The target is a DUF2218 domain-containing protein from Gammaproteobacteria.

Target sequence: MFRSTSHVRTESAARYVNRLCKHWGHKFEVELTPERGFIDFGDSNCELLAHPDHVLMILNSPDEDSLAHMQNVVADHLQRMANSESLEIAWQPAES

Starting minibinder sequence: SDEEKIEMMERILRRLEEADNPEEVRELLRLARRIRREGGREEESRRRLRELAREIILKIAIS

Predicted starting complex, target first:
Amino acid sequence: MFRSTSHVRTESAARYVNRLCKHWGHKFEVELTPERGFIDFGDSNCELLAHPDHVLMILNSPDEDSLAHMQNVVADHLQRMANSESLEIAWQPAES
Amino acid sequence: SDEEKIEMMERILRRLEEADNPEEVRELLRLARRIRREGGREEESRRRLRELAREIILKIAIS
Repeated sequence: MFRSTSHVRTESAARYVNRLCKHWGHKFEVELTPERGFIDFGDSNCELLAHPDHVLMILNSPDEDSLAHMQNVVADHLQRMANSESLEIAWQPAES
Repeated sequence: SDEEKIEMMERILRRLEEADNPEEVRELLRLARRIRREGGREEESRRRLRELAREIILKIAIS
């Protein structure tokens, strides 16, 4: 498993996590609480932790190519959930 | 057969391009996951099934 994380500055983290999980919950298995989302994409998964001033995203994939594709998909959709707020999203490799 | 599983996955991917209701998308994903879990006998077939499953997941996630 290859892993990456992203810390995304926003004061609306819980709202965006909720929106994203509800959006993908129509298609994928999702766990959702007020401060945490988990999305099961199959071979990949994403955990989202909502803090007061950021969202922590933790992405796991079976290989580097899958990880890169999923990074782009997750970042794009998080930005969509934020609508008019411009998010700065960068991924860092992480120890699994 | 391995060829039949690969052909089924390719049909699922093509069908997703035309699917416009959530229930059909969920059914196609369920079928793709089942084929992925069954896998193939040959390593080349298993690799191809994995690649097709990834493409299906990406197409669903993007929409």

All structures and binding outcomes here are computed predictions, not measurements.

Q: Is the candidate with R36H and I57L predicted to bind less or more avidly than the starting design?

A: Far less avidly. The binder's Arg36, on helix 2, starts with a salt bridge to target Asp43, while its Ile57, on helix 3, rests against target Phe28 and Phe41. The candidate has no reliable modelled placement. Lost charge or altered side-chain shape could be responsible, but the swaps cannot be judged separately. The starting design remains the incumbent.

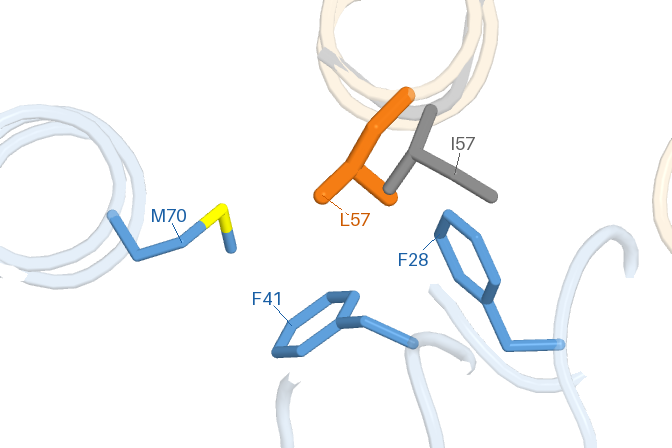
I57L beside target Phe28, Phe41 and Met70, with the old side chain gray, the new one orange and target residues blue. Throughout, dashed lines are the polar contacts of just the one model drawn; the text goes by what most predictions agree on, which may be fewer bonds.

Q: Where does the prediction put S63W: stronger binder, weaker binder or no change?

A: Much weaker binder. Ser63, at the binder's tail, hydrogen-bonds to target Lys27 through both backbone and side chain. With tryptophan, no convincing complex emerges. A large aromatic group may be ill suited to this polar spot.

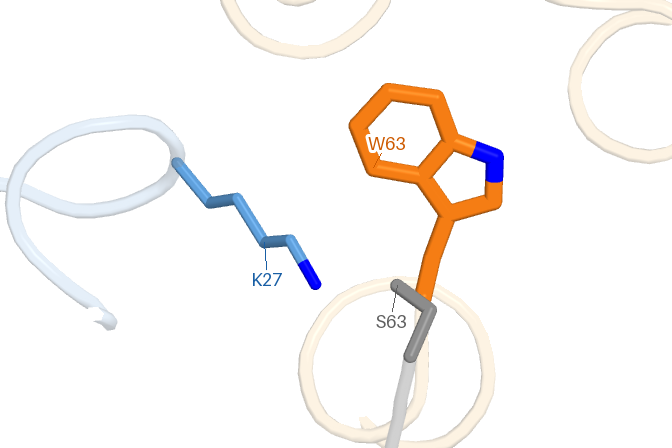
S63W shown with target Lys27.

Q: Is R54I a predicted upgrade over the incumbent for binding?

A: No, it's a sideways move. On binder helix 3, Arg54 forms a salt bridge with target Asp65 and touches target Ser66. Isoleucine instead meets target Met70, as binder Ile57 now does, while binder Arg50 gains a salt bridge to target Asp63. These gains plausibly offset the losses, and the incumbent stays.

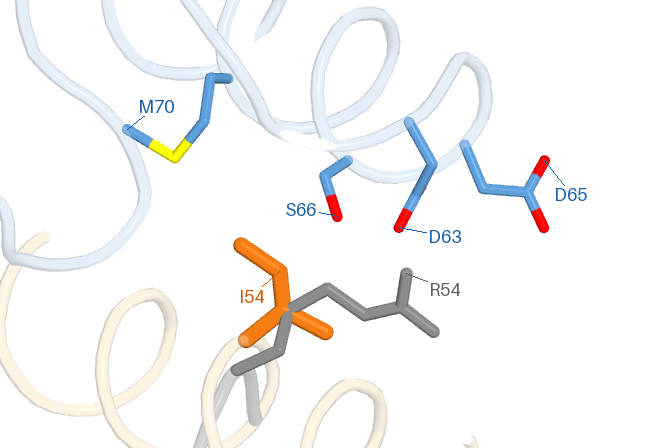
R54I amid target Asp63, Asp65, Ser66 and Met70.

Q: Is the R54Y candidate a weaker or stronger partner for the target?

A: Weaker, by prediction. Tyrosine cannot reproduce the salt bridge to target Asp65, and its own contacts are uncertain because the binder cannot be placed reliably. Since isoleucine is tolerated here, lost charge alone is an unlikely explanation. The rigid ring may fail to make compensating contacts.

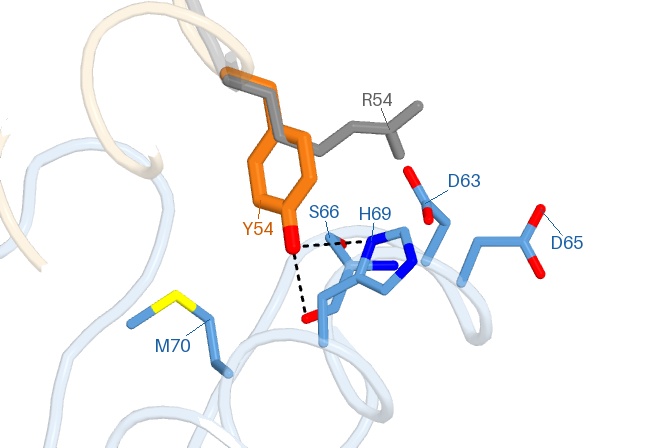
R54Y with target Asp63, Asp65, Ser66, His69 and Met70.

Q: With L29I and A61K, is the binder expected to hold the target less or more avidly?

A: Far less avidly. Binder Leu29, on helix 2, leans on target Phe28. Binder Ala61, on helix 3, nestles against target Trp24 and Phe28, its backbone hydrogen-bonding to target Trp24 and His77. The candidate yields no trustworthy arrangement. A long, charged lysine probably fits poorly among those rings, though either swap could contribute.

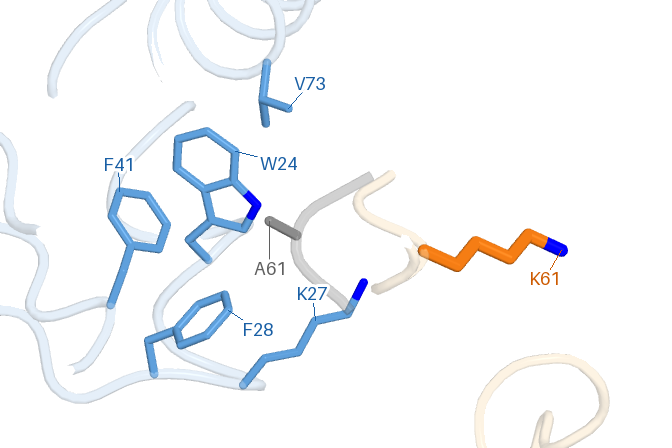
A61K, laid onto the earlier design's pose, with target Trp24, Lys27, Phe28, Phe41 and Val73.

Q: Which bin does R36W fall into: stronger binder, weaker binder or no change?

A: Weaker binder, as modelled. The swap removes the charge that pairs with target Asp43, and the binding geometry becomes uncertain. That acidic loop residue seems to favor a flexible, positive partner over a neutral ring.

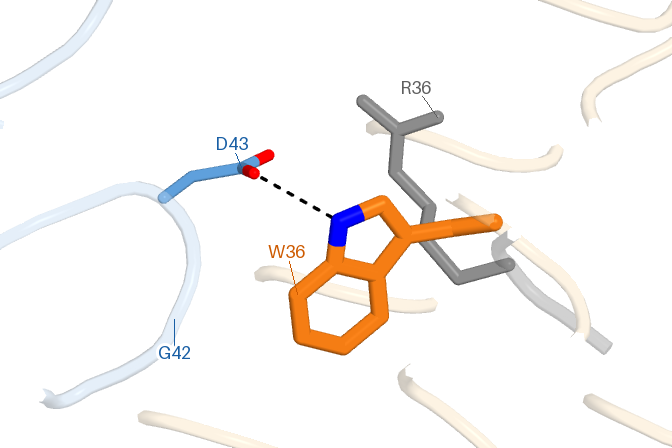
R36W next to target Gly42 and Asp43.

Q: Does I57V upgrade the incumbent's predicted binding?

A: Yes, it's an upgrade. Valine touches target Phe28 and Phe41 just as isoleucine does, so the contacts do not explain the gain. It keeps the branch near the backbone but is one carbon smaller, which may ease the fit against the rings. This candidate becomes the incumbent.

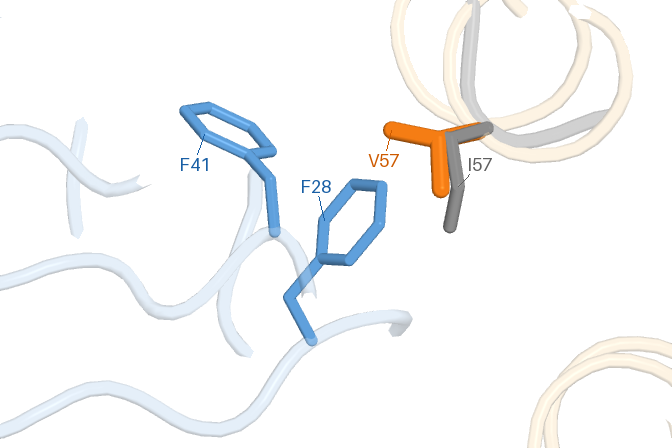
I57V against target Phe28 and Phe41.

Q: Does R26E make a weaker or stronger partner for the target?

A: Much weaker, the prediction suggests. Arg26, on binder helix 2, hydrogen-bonds to the backbone of target His26 and lies along target Lys27. Glutamate makes no lasting contact, and binder Arg33 also loses its salt bridge to target Asp40. Glutamate probably lacks both the reach and the hydrogen-bond donor this position needs.

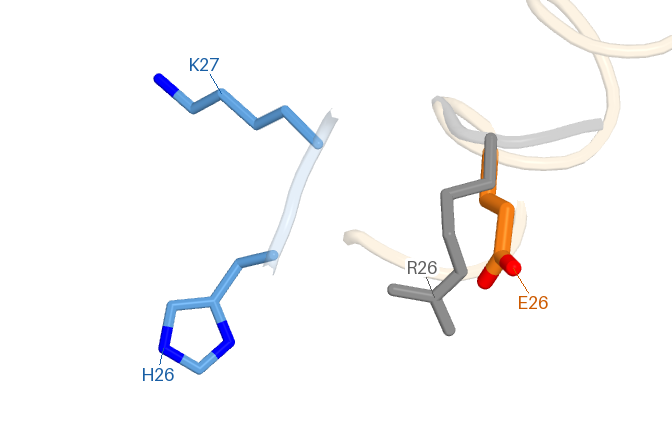
R26E near target His26 and Lys27.

Q: Does the R33Y candidate bind less or more avidly than the incumbent?

A: About equally avidly, as computed. Arg33, on binder helix 2, engages target Asp40 through a salt bridge and a hydrogen bond to that residue's backbone. Tyrosine instead settles against target Gly42 and Asp43, hydrogen-bonding to the latter's backbone and side chain. One grip apparently substitutes for the other, and Arg33 is retained.

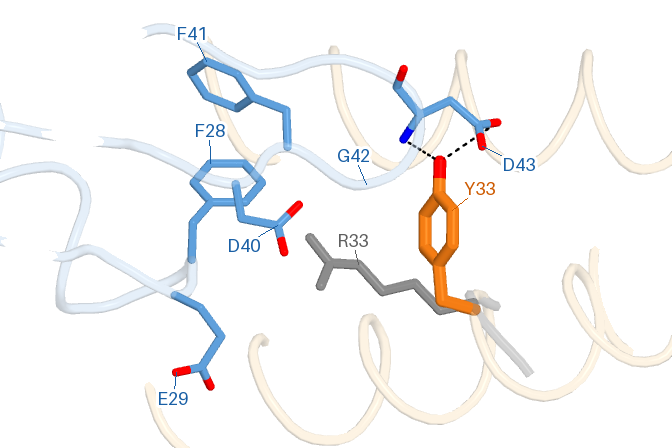
R33Y with target Phe28, Glu29, Asp40, Phe41, Gly42 and Asp43.

Q: How should L58K be classed: stronger binder, weaker binder or no change?

A: A far weaker predicted binder. Leu58, on binder helix 3, sits against target His69, whereas the lysine candidate finds no dependable position on the target. The likely cost is putting a charge where a nonpolar side chain covers the target's helix.

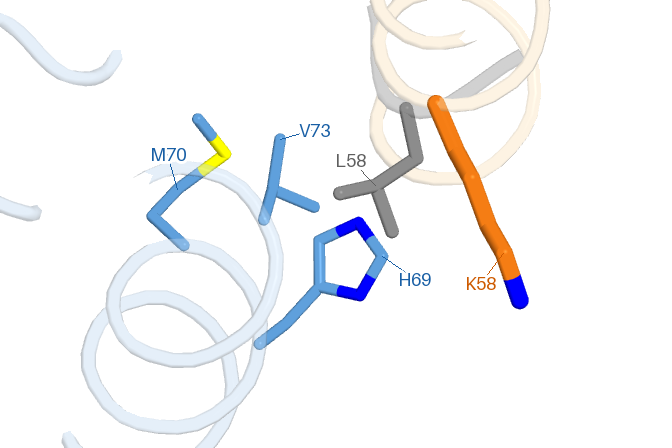
L58K beside target His69, Met70 and Val73.

Q: Is R26N an upgrade in modelled binding?

A: No, it's a large downgrade. Asparagine keeps the hydrogen bond to the backbone of target His26 but loses arginine's contact with target Lys27. The hydrogen bond alone therefore seems insufficient, and arginine's long stem probably matters too.

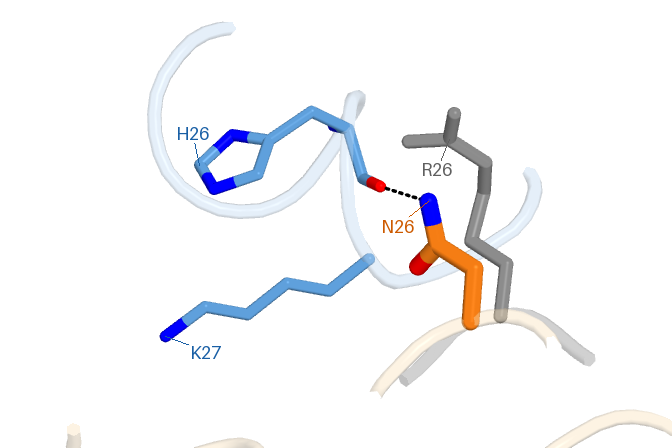
R26N alongside target His26 and Lys27.

Q: Is the S63E candidate predicted to be a weaker or stronger partner?

A: Stronger, it appears. The binder's last residue gives up its hydrogen bonds to target Lys27, and its backbone bonds to target Arg80 instead. Added negative charge may suit these basic neighbors, although no salt bridge is modelled. S63E joins I57V in the incumbent.

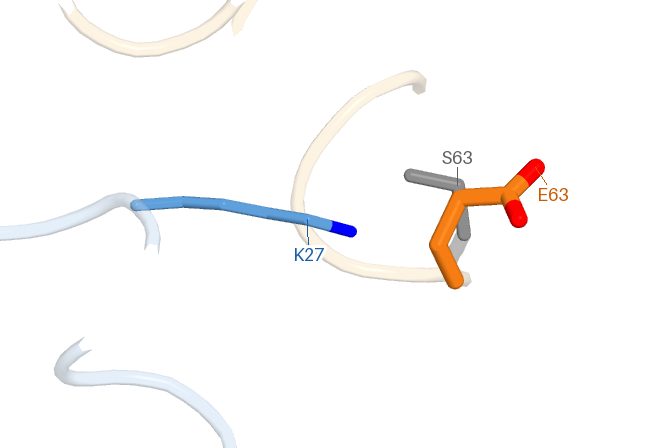
S63E shown with target Lys27.

Q: Is A61L expected to make the binder attach less or more avidly?

A: Far less avidly. The incumbent's Ala61 tucks against target Trp24, Phe28 and Phe41, with its backbone hydrogen-bonded to target Trp24 and His77. With leucine, no credible complex is predicted. Leucine is also nonpolar, so size is the likely problem, consistent with the earlier candidate carrying lysine here.

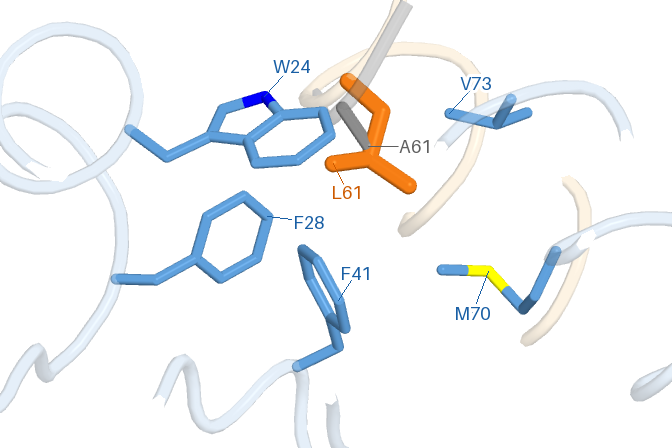
A61L among target Trp24, Phe28, Phe41, Met70 and Val73.

Q: Taken together, do R26W and L58I give a stronger binder, a weaker binder or no change?

A: A weaker binder, by prediction. Tryptophan only grazes target His26 and Lys27, losing arginine's hydrogen bond, while isoleucine keeps target His69 and adds Val73. Binder Arg50 gains packing against target Pro62, and binder Arg54 against target Asp65 and His69. However, the binder's Val25 leaves target Lys27, its Arg33 loses the salt bridge to target Asp40, and its Glu63 loses the bond to target Arg80. The losses seem to dominate, but neither swap is tested alone.

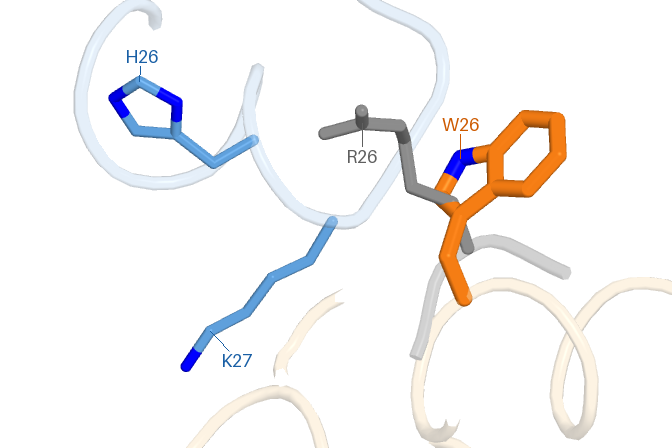
R26W beside target His26 and Lys27.

Q: For predicted binding, is I62R an upgrade over the incumbent?

A: Yes, it's an upgrade. Ile62, at the end of binder helix 3, hardly reaches target His77 and Arg80. With arginine there, this position's backbone hydrogen-bonds to Arg80. The side chain may therefore act indirectly, perhaps by changing how the helix end sits. I62R is carried forward.

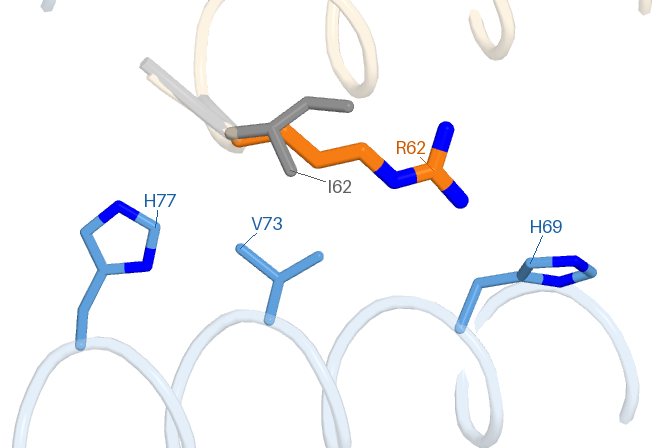
I62R with target His69, Val73 and His77.

Q: Is the I60Y candidate a weaker or stronger partner for the target?

A: Much weaker, as computed. Ile60, on binder helix 3, presses against target Lys27 and Phe28. Tyrosine leaves the complex without a well-defined arrangement, possibly because its bulky ring and polar tip cannot fit the same space.

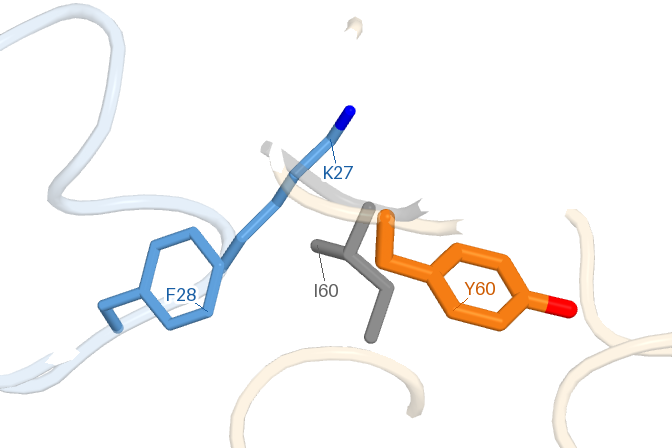
I60Y near target Lys27 and Phe28.

Q: With N21S and P22D, is the candidate predicted to bind less or more avidly?

A: More avidly. Binder position 21, in a loop, has no persistent target contact before or after. On binder helix 2, Pro22 touches target His26, while Asp22 touches both target His26 and Lys27, adding a hydrogen bond to the histidine and a salt bridge to the lysine. These contacts offer a plausible reason, though neither swap can be credited alone. Both enter the incumbent.

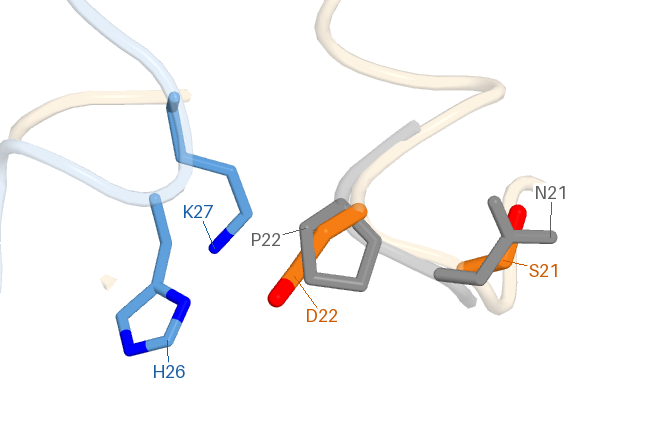
P22D and N21S with target His26 and Lys27.

Q: Which bin takes L29Q: stronger binder, weaker binder or no change?

A: Weaker binder, according to the prediction. Glutamine still meets target Phe28, but binder Arg33 loses its hydrogen bond to the backbone of target Asp40, and binder Ala61 loses touch with target Phe41. A polar side chain against the ring may unsettle the surrounding fit. Leu29 stays.

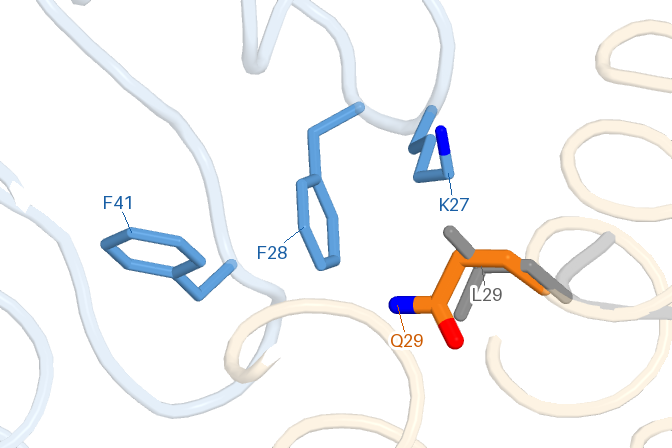
L29Q beside target Lys27, Phe28 and Phe41.

The best design carries N21S, P22D, I57V, I62R and S63E. It is predicted to bind far better than the start, with a confidently modelled interface.

Final sequence: SDEEKIEMMERILRRLEEADSDEEVRELLRLARRIRREGGREEESRRRLRELAREIVLKIARE

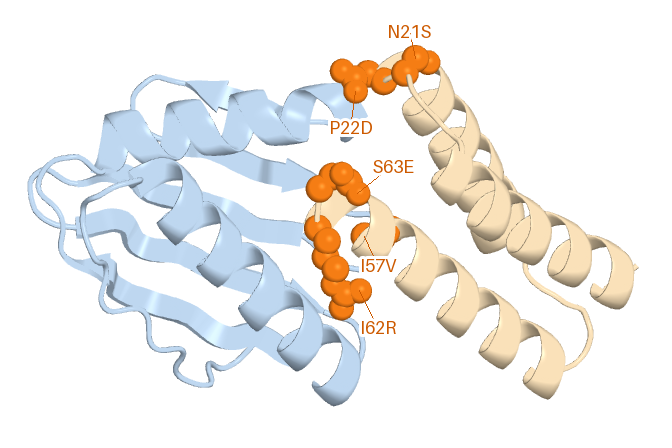
The whole final complex, with the target pale blue, the binder pale orange and side chains that differ from the start as orange spheres.

The predictions favor a closely fitted nonpolar center, with binder Leu29, Val57, Ile60 and a small Ala61 covering the aromatic patch formed by target Trp24, Phe28 and Phe41, and binder Leu58 against target His69. They argue against extra bulk at binder positions 60 and 61, lysine at 58 and glutamine at 29.

Around that center, they favor arginines at four binder positions: 26 against target His26 and Lys27, 33 against target Asp40, 36 against target Asp43, and 54 against target Asp63 and Asp65. Tyrosine at 33 or isoleucine at 54 does about as well, apparently by making other contacts, but every candidate replacing Arg26 or Arg36 fares worse, as does tyrosine at 54.

At the edges, the predictions favor binder Asp22, introduced with Ser21, facing target His26 and Lys27. They also favor binder Arg62 and Glu63 near target Arg80, although of these two only Glu63 shows a steady contact in the final complex, through its backbone. At that terminal position, they prefer an acidic side chain and strongly disfavor tryptophan.